The target is the contact-dependent growth inhibition system immunity protein from Morganella psychrotolerans.

Target sequence: MINLNSADNKEFKVAVDFNGDYYYFVTLFDYGLWLPDYTLDPIILTKDAEAIDLGASLKKAFFRSETTDTKSSYIFDHQENKINYEKNTKKIMALGGYKNKKAFFKNMKHCGVRQVNDLITIRPSNHVKLEAWSGECISETDCVTIPASASDEELGHAIIEGFSRCRGRQF

Starting minibinder: MTELEKVEEYAKKAFPKATKEQIFSLAKVILLMAKNNGIDVDDEEAMNDFIEEIKEFLEKYYRMDDVLR

Here is the predicted structure of the unmutated complex.
Amino acid sequence: MINLNSADNKEFKVAVDFNGDYYYFVTLFDYGLWLPDYTLDPIILTKDAEAIDLGASLKKAFFRSETTDTKSSYIFDHQENKINYEKNTKKIMALGGYKNKKAFFKNMKHCGVRQVNDLITIRPSNHVKLEAWSGECISETDCVTIPASASDEELGHAIIEGFSRCRGRQF
Amino acid sequence: MTELEKVEEYAKKAFPKATKEQIFSLAKVILLMAKNNGIDVDDEEAMNDFIEEIKEFLEKYYRMDDVLR
Repeated sequence: MINLNSADNKEFKVAVDFNGDYYYFVTLFDYGLWLPDYTLDPIILTKDAEAIDLGASLKKAFFRSETTDTKSSYIFDHQENKINYEKNTKKIMALGGYKNKKAFFKNMKHCGVRQVNDLITIRPSNHVKLEAWSGECISETDCVTIPASASDEELGHAIIEGFSRCRGRQF
Repeated sequence: MTELEKVEEYAKKAFPKATKEQIFSLAKVILLMAKNNGIDVDDEEAMNDFIEEIKEFLEKYYRMDDVLR
């Protein structure tokens, strides 16, 4: 059970991607750095998902950071994590019917979604390489902020607004 | 100088835009990764090469802007 009324210093982070066909929610785990666990499947929604489903999926992804034990030694083994990233990516591409990375990534937008106590901040990004997104030229005023107490529908609209603010070059 | 303090100095060179708090967090994780890979923290050349490998990895596979606090 997620306790949204916990003490100060409560933080969550989720990477949310959208490539025009699917939304992907990847929980990040706090080890002093925010690290994904690529042995876990993302939460996936189709492009037809309603805002309420996006908000619910965000909350589910946040909750995962409290219920999943990722302290295995591999999370600090960067070579093993590279292997797991490539395996996870191939699996997800196959599920979506993508035959190559260009088709999968070329239109992908990325938002970093962070909750600190009662505030959620959705940070858009700049698509700078096929598989890379940067915060360069993204200001604090580009972020979408919303109370953590917002409804699932309100959170979903905030996520959609975050994606509308993403930038990128043509791939 | 502690191992962590040495790794902080290496990390400052590799991540020149990182804040002091970010450098501390990077150094803690990098030290654990170095130990896991048997890298001698006192070997500056080996550590610098290792940290550049980690930086490329973080930038490509972990979406650097999400990784840092």

None of these binders has been made or assayed; all structures and binding effects are predictions.

What does p.Ser25Arg/p.Phe50Val/p.Glu53Lys do to the starting binder? Its Ser25, in helix 2, hydrogen bonds to the backbone of target Gly32. Phe50 and Glu53, in helix 3, lie against target His78, with Glu53 also hydrogen bonding to it.

Result: Predicted binding is much weaker, and the starting design remains the baseline. The model cannot place this binder reliably, so there are no new contacts to interpret.

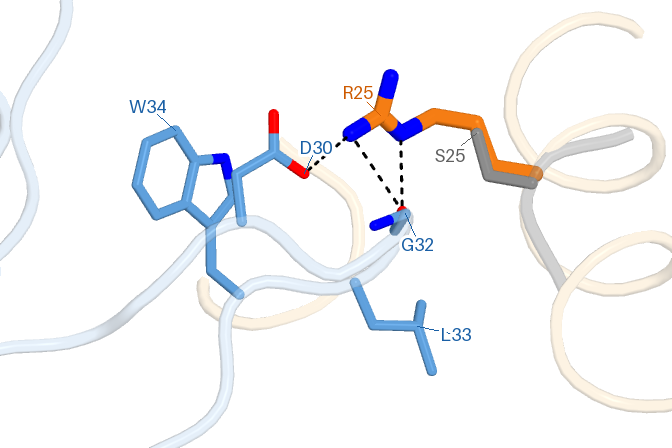
The p.Ser25Arg site near target Gly32 and Leu33, with the old side chain gray, the new one orange and target residues blue. These views use one predicted model apiece and draw its polar contacts as dashes; only those that persist from model to model count as bonds in the text.

What about p.Ser25Ala alone, which removes the hydroxyl beside target Gly32?

Result: Predicted binding is about the same, and the baseline stays. Ala25 rests against target Gly32 and Leu33, suggesting that a small nonpolar contact can stand in for the hydrogen bond.

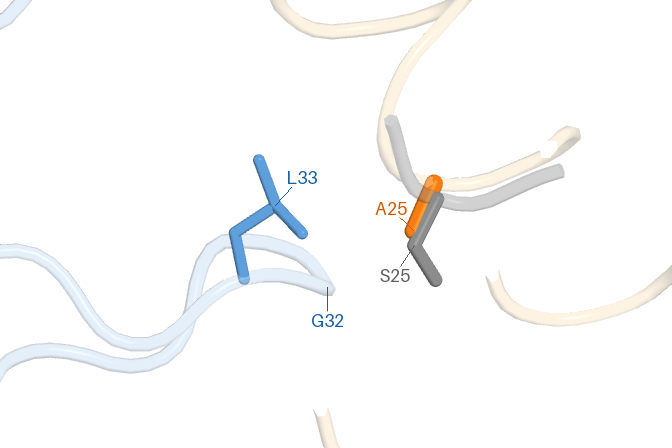
The p.Ser25Ala substitution beside target Gly32 and Leu33.

In the binder's C-terminal loop, Asp65 hydrogen bonds to the backbone of target Gly135. What happens when p.Asp65Glu lengthens it?

Result: Little changes in predicted binding, so the substitution is not kept. Glu65 gives up the Gly135 bond, while its backbone bonds to target Lys13, perhaps an even exchange.

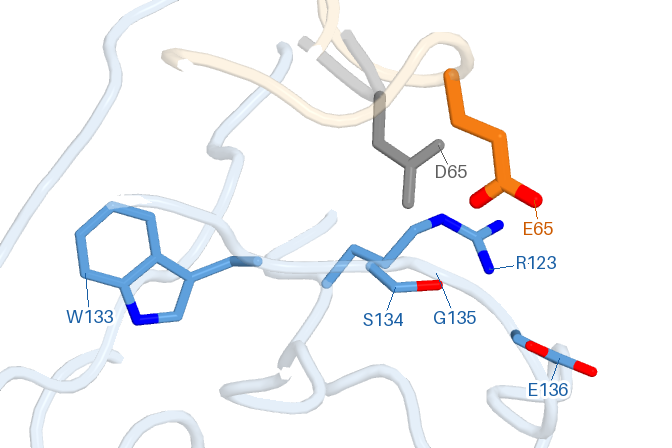
The p.Asp65Glu substitution near target Trp133, Ser134 and Gly135.

Binder Arg69 forms salt bridges with target Glu11 and Asp30, touches Gly32, and bonds through its backbone to the like-charged Arg114. How does p.Arg69Tyr fare?

Result: The baseline stands, with predicted binding essentially unchanged. Tyr69 only grazes the target, and binder Lys60 gains a salt bridge to target Glu131. Salt bridges at an exposed chain end may be worth little.

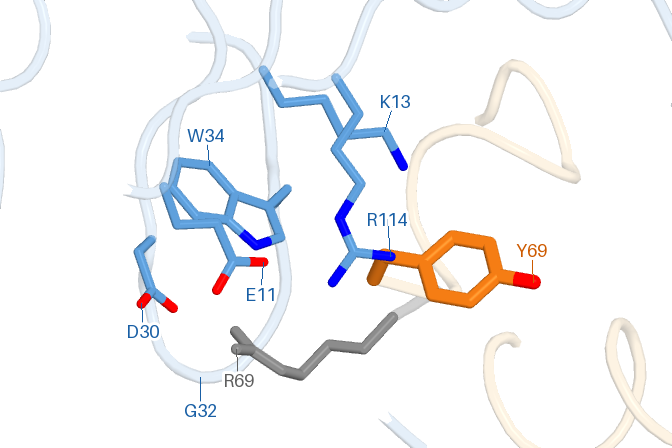
The p.Arg69Tyr substitution with target Glu11, Asp30 and Arg114.

Binder Lys60, in helix 3, just brushes target Glu131. What is the effect of p.Lys60Arg?

Result: Predicted binding holds roughly level, and Lys60 stays. Arg60 lies against target Glu131 and makes a backbone hydrogen bond with Ala132, but nearness to the positive Lys101 may cancel the benefit.

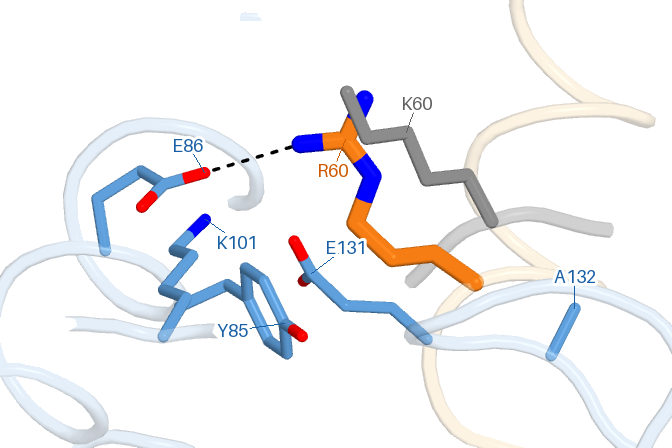
The p.Lys60Arg substitution among target Lys101, Glu131 and Ala132.

What comes of p.Leu32Arg/p.Phe57Leu/p.Arg63Asn? Binder Leu32 touches target Phe76, and Phe57 covers target His78, Asn81 and Lys82. Arg63 pairs with target Asp17, hydrogen bonds to His110 and lies against Trp133.

Result: Predicted binding is stronger, and this design becomes the baseline. Arg32 still touches Phe76, while Leu57 retains only His78. Asn63 loses the salt bridge but hydrogen bonds to His110 and the Trp133 backbone, and binder Asn36 gains a bond to the Phe76 backbone. A short polar residue may suit position 63, though no single substitution can take the credit.

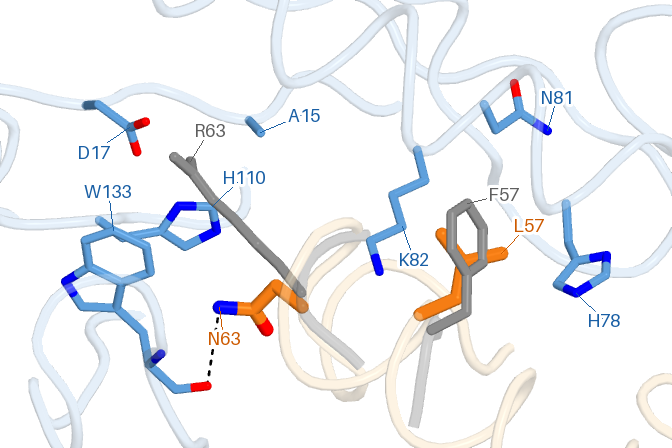
The p.Arg63Asn and p.Phe57Leu substitutions with target Asp17, His78, His110 and Trp133.

How does the baseline respond to p.Lys60Tyr/p.Tyr61Glu/p.Asn63Leu? Binder Lys60 skims target Glu131, Tyr61 lies on target Lys82 and Tyr85 with a backbone bond to Tyr38, and Asn63 bonds to target His110 and Trp133.

Result: The trial is set aside, as predicted binding is far weaker. None of the new residues holds a lasting contact, and binder Tyr62 leaves target Leu35 and Pro36. Losing an aromatic ring and a hydrogen-bonding amide together may unseat this stretch.

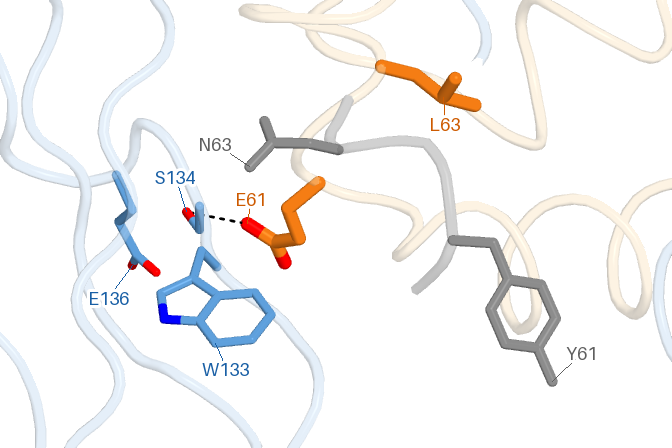
The p.Tyr61Glu and p.Asn63Leu substitutions near target Trp133 and Ser134, with the old binder laid onto the new pose.

Binder Val67 touches target Leu33 and makes a backbone hydrogen bond with Trp34. What does p.Val67Met change?

Result: Predicted binding becomes much weaker, so Val67 stays. Met67 keeps the backbone bond but meets Leu35 instead of Leu33, and binder Arg69 leaves target Gly32. Compact, branched valine may seat the loop better than flexible methionine.

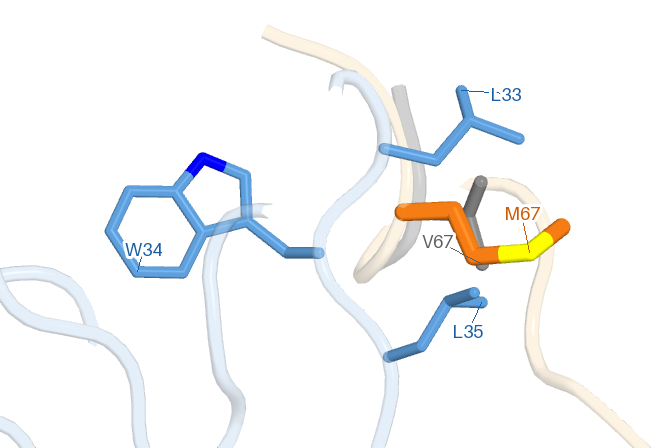
The p.Val67Met substitution beside target Leu33, Trp34 and Leu35.

Binder Asn37, in helix 2, makes only glancing contact with target Phe76, Asp77 and His78. What follows from p.Asn37Ala?

Result: Stronger predicted binding makes this the new baseline. Ala37 has no lasting contact, but neighbouring Asn36 now lies against target Phe76. Alanine favors helices, and removing a little-used amide may let helix 2 settle closer.

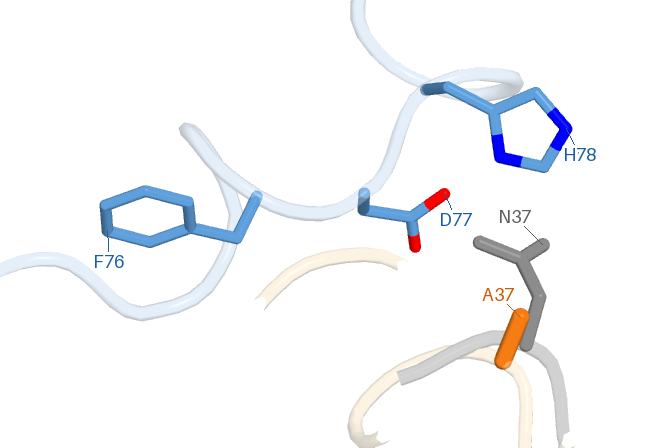
The p.Asn37Ala substitution facing target Phe76, Asp77 and His78.

What happens with p.Tyr61Leu? Binder Tyr61 now spans target Lys82, Tyr85 and Glu86, and its backbone bonds to Tyr38.

Result: Predicted binding is weaker, and the tyrosine is retained. Leu61 reaches only target Pro36, and binder Asn63 loses its bond to target Trp133. This surface seems to need more reach and breadth than leucine offers.

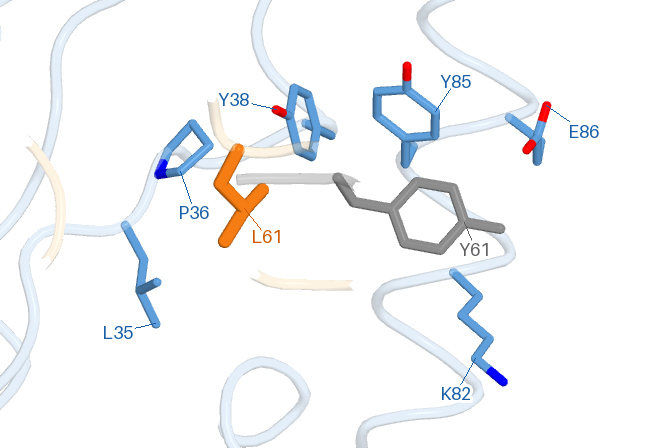
The p.Tyr61Leu substitution with target Pro36, Tyr38, Lys82 and Tyr85.

Binder Leu26, in helix 2, rests on target Leu33. How does p.Leu26His compare?

Result: The baseline is unchanged, because predicted binding is far weaker. His26 still touches Leu33, but binder Ser25 and Asn63 lose their bonds to the target backbone. A polar ring is probably a poor partner for this hydrophobic spot.

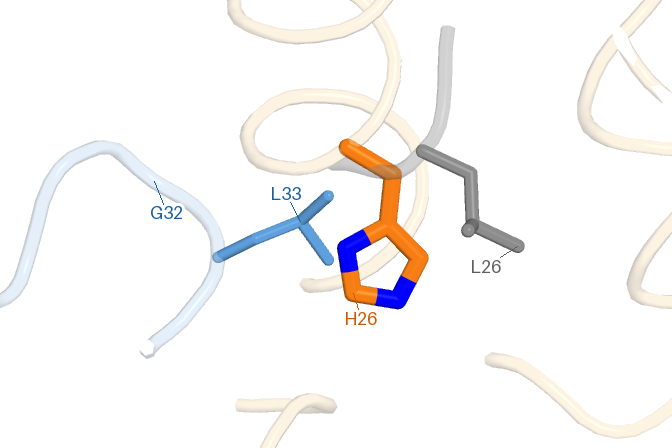
The p.Leu26His substitution beside target Gly32 and Leu33.

Binder Tyr62 contacts target Leu35, Pro36 and Tyr38 and hydrogen bonds to Asn81. What does removing its side chain with p.Tyr62Gly do?

Result: Predicted binding is stronger, and the substitution joins the baseline. Gly62 barely meets the target, but binder Leu57 and Lys60 gain contact with target Tyr85, and Tyr61 now covers Leu35, Pro36 and Tyr38. Glycine may let the end of helix 3 repack, outweighing several lost hydrogen bonds.

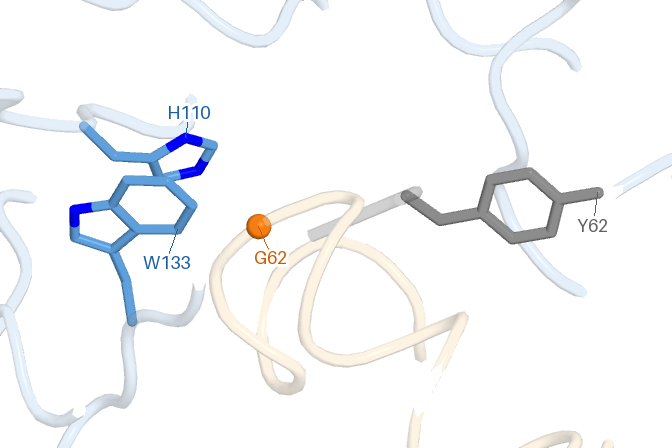
The p.Tyr62Gly substitution near target His110 and Trp133, with the old binder laid onto the new pose.

Binder Met33 sits against target Phe76. What is the outcome of p.Met33Leu?

Result: Much weaker predicted binding leaves the baseline in place. The new leucine touches target Leu33 and Phe76, but the binder shifts, pulling its Leu26 off Leu33 and its Val29 off Phe76. A branched side chain may not fit where methionine can bend.

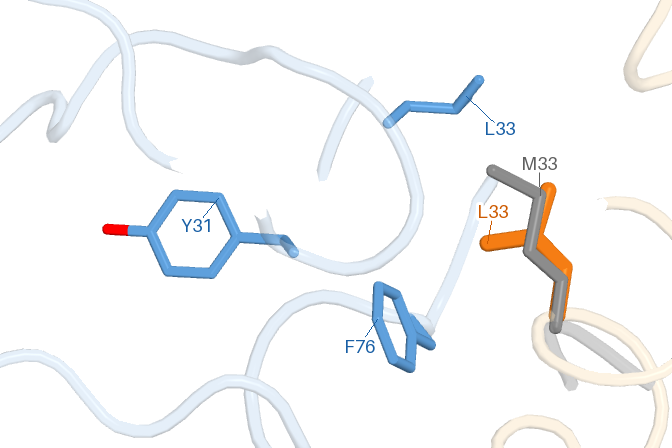
The p.Met33Leu substitution with target Leu33 and Phe76, with the old binder laid onto the new pose.

In this baseline, binder Glu53 touches only target His78. How does p.Glu53Tyr fare?

Result: Predicted binding is far weaker, and Glu53 stays. Tyr53 spreads over target Ile75 through His78 and Asn81, hydrogen bonding to Asn81 and the Ile75 backbone. However, the binder moves, and its Leu26, Val29 and Arg32 lose their hydrophobic partners. The local gain appears to cost helix 2 its seat.

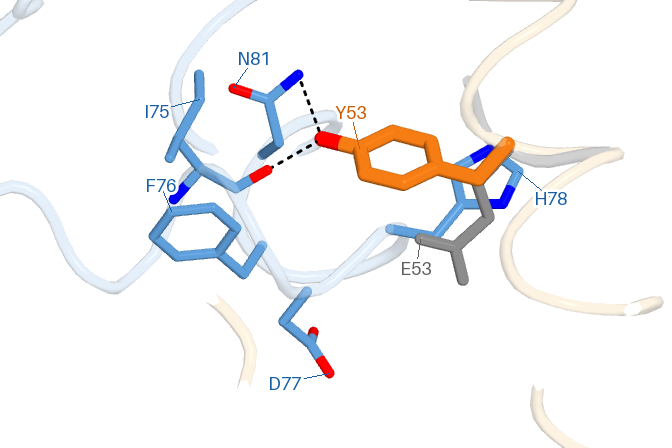
The p.Glu53Tyr substitution with target Ile75, Phe76, His78 and Asn81, with the old binder laid onto the new pose.

What does p.Leu57Ile/p.Lys60Ile/p.Asp66Glu bring? Binder Leu57 now touches target His78, Asn81, Lys82 and Tyr85. Lys60 lies on target Tyr85 and Glu131 and pairs with Glu86, while Asp66 bonds to target Lys13 and His110.

Result: This design is dropped, with much weaker predicted binding. Ile57 keeps only His78 and Ile60 only Tyr85, although Glu66 retains its bonds and adds one to the target Gly112 backbone. The lost packing and salt bridge are plausible causes, as is isoleucine's poorer fit to a helix, but these effects cannot be separated.

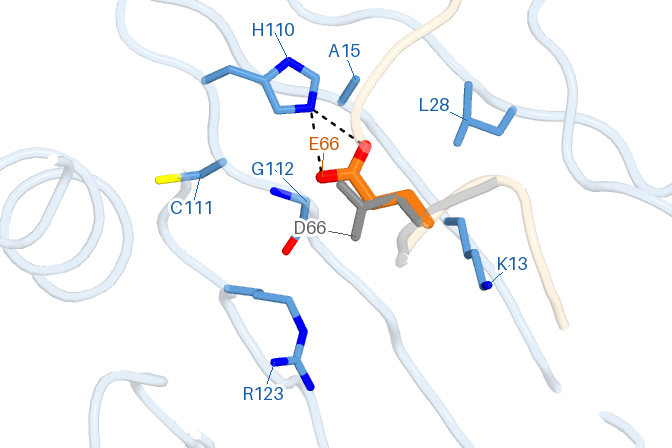
The p.Asp66Glu substitution among target Lys13, His110 and Gly112.

What if p.Glu53Met puts a flexible, nonpolar side chain where the binder's glutamate meets target His78?

Result: Here too predicted binding is far weaker, and the baseline holds. Met53 covers the same target residues as tyrosine did, and the binder again shifts, breaking the same helix 2 contacts. Uncharged, hydrophobic side chains here may draw the binder into a less favorable position.

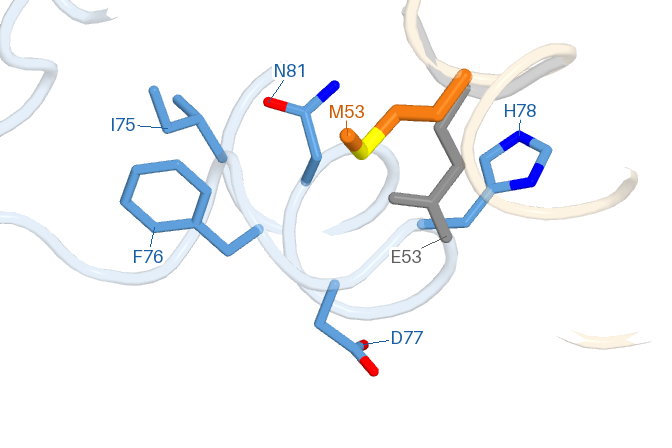
The p.Glu53Met substitution with target Ile75, Phe76, His78 and Asn81, with the old binder laid onto the new pose.

How does p.Asn36Ser/p.Phe50Trp/p.Arg69Tyr turn out? Binder Asn36 bonds to the backbone of target Phe76, Phe50 touches target His78, and Arg69 pairs with target Asp30 and lies on Gly32.

Result: Predicted binding is much weaker, and none of these is kept. Ser36 preserves the bond and Trp50 still meets His78, but Tyr69 has no lasting contact, and binder Leu57 and Tyr61 lose some packing. Since p.Arg69Tyr alone was neutral on an earlier baseline, the bulkier tryptophan is one suspect, though unproven.

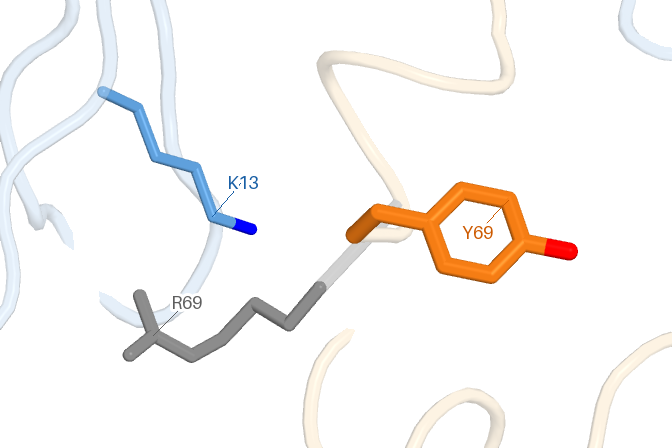
The p.Arg69Tyr substitution near target Lys13, with the old binder laid onto the new pose.

The best design carries p.Leu32Arg/p.Asn37Ala/p.Phe57Leu/p.Tyr62Gly/p.Arg63Asn. Its interface is modelled with confidence, and its predicted binding is much stronger than that of the starting binder.

Final sequence: MTELEKVEEYAKKAFPKATKEQIFSLAKVILRMAKNAGIDVDDEEAMNDFIEEIKELLEKYGNMDDVLR

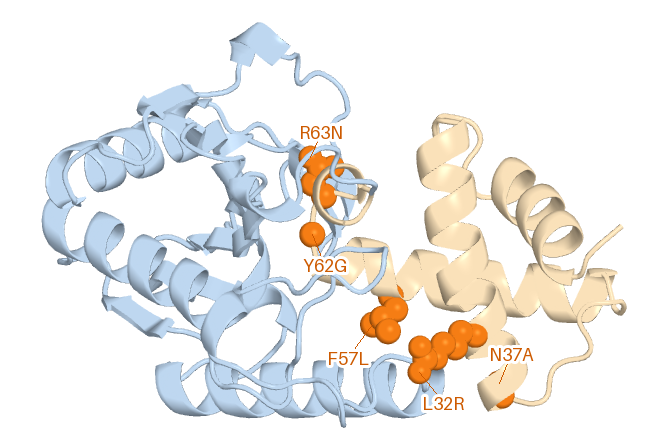
The final complex, with the target pale blue, the binder pale orange and side chains that differ from the start as orange spheres.

What does this target want from a binder? The predictions favor hydrophobic cover for target Leu33 and Phe76, supplied by binder Leu26, Val29 and the unbranched Met33, with Asn36 bonding to the Phe76 backbone and a small alanine at 37. They favor binder Phe50, Ile54 and Leu57 around target His78, with glutamate kept at 53. Further along, binder Lys60 pairs with target Glu86, and an aromatic Tyr61 covers target Leu35, Pro36, Tyr38 and Tyr85, apparently helped by glycine at 62. In the binder's loop, the preferred design has short polar residues at 63 and 66 by target His110, and a compact valine at 67 beside target Trp34.

Binder positions 25, 65 and 69 each tolerate a substitution on the starting design. The predictions argue against histidine at 26, leucine at 33 or 61, methionine at 67, and tyrosine or methionine at 53. Extra contacts at one position are not favored when they displace helix 2 from target Leu33 and Phe76.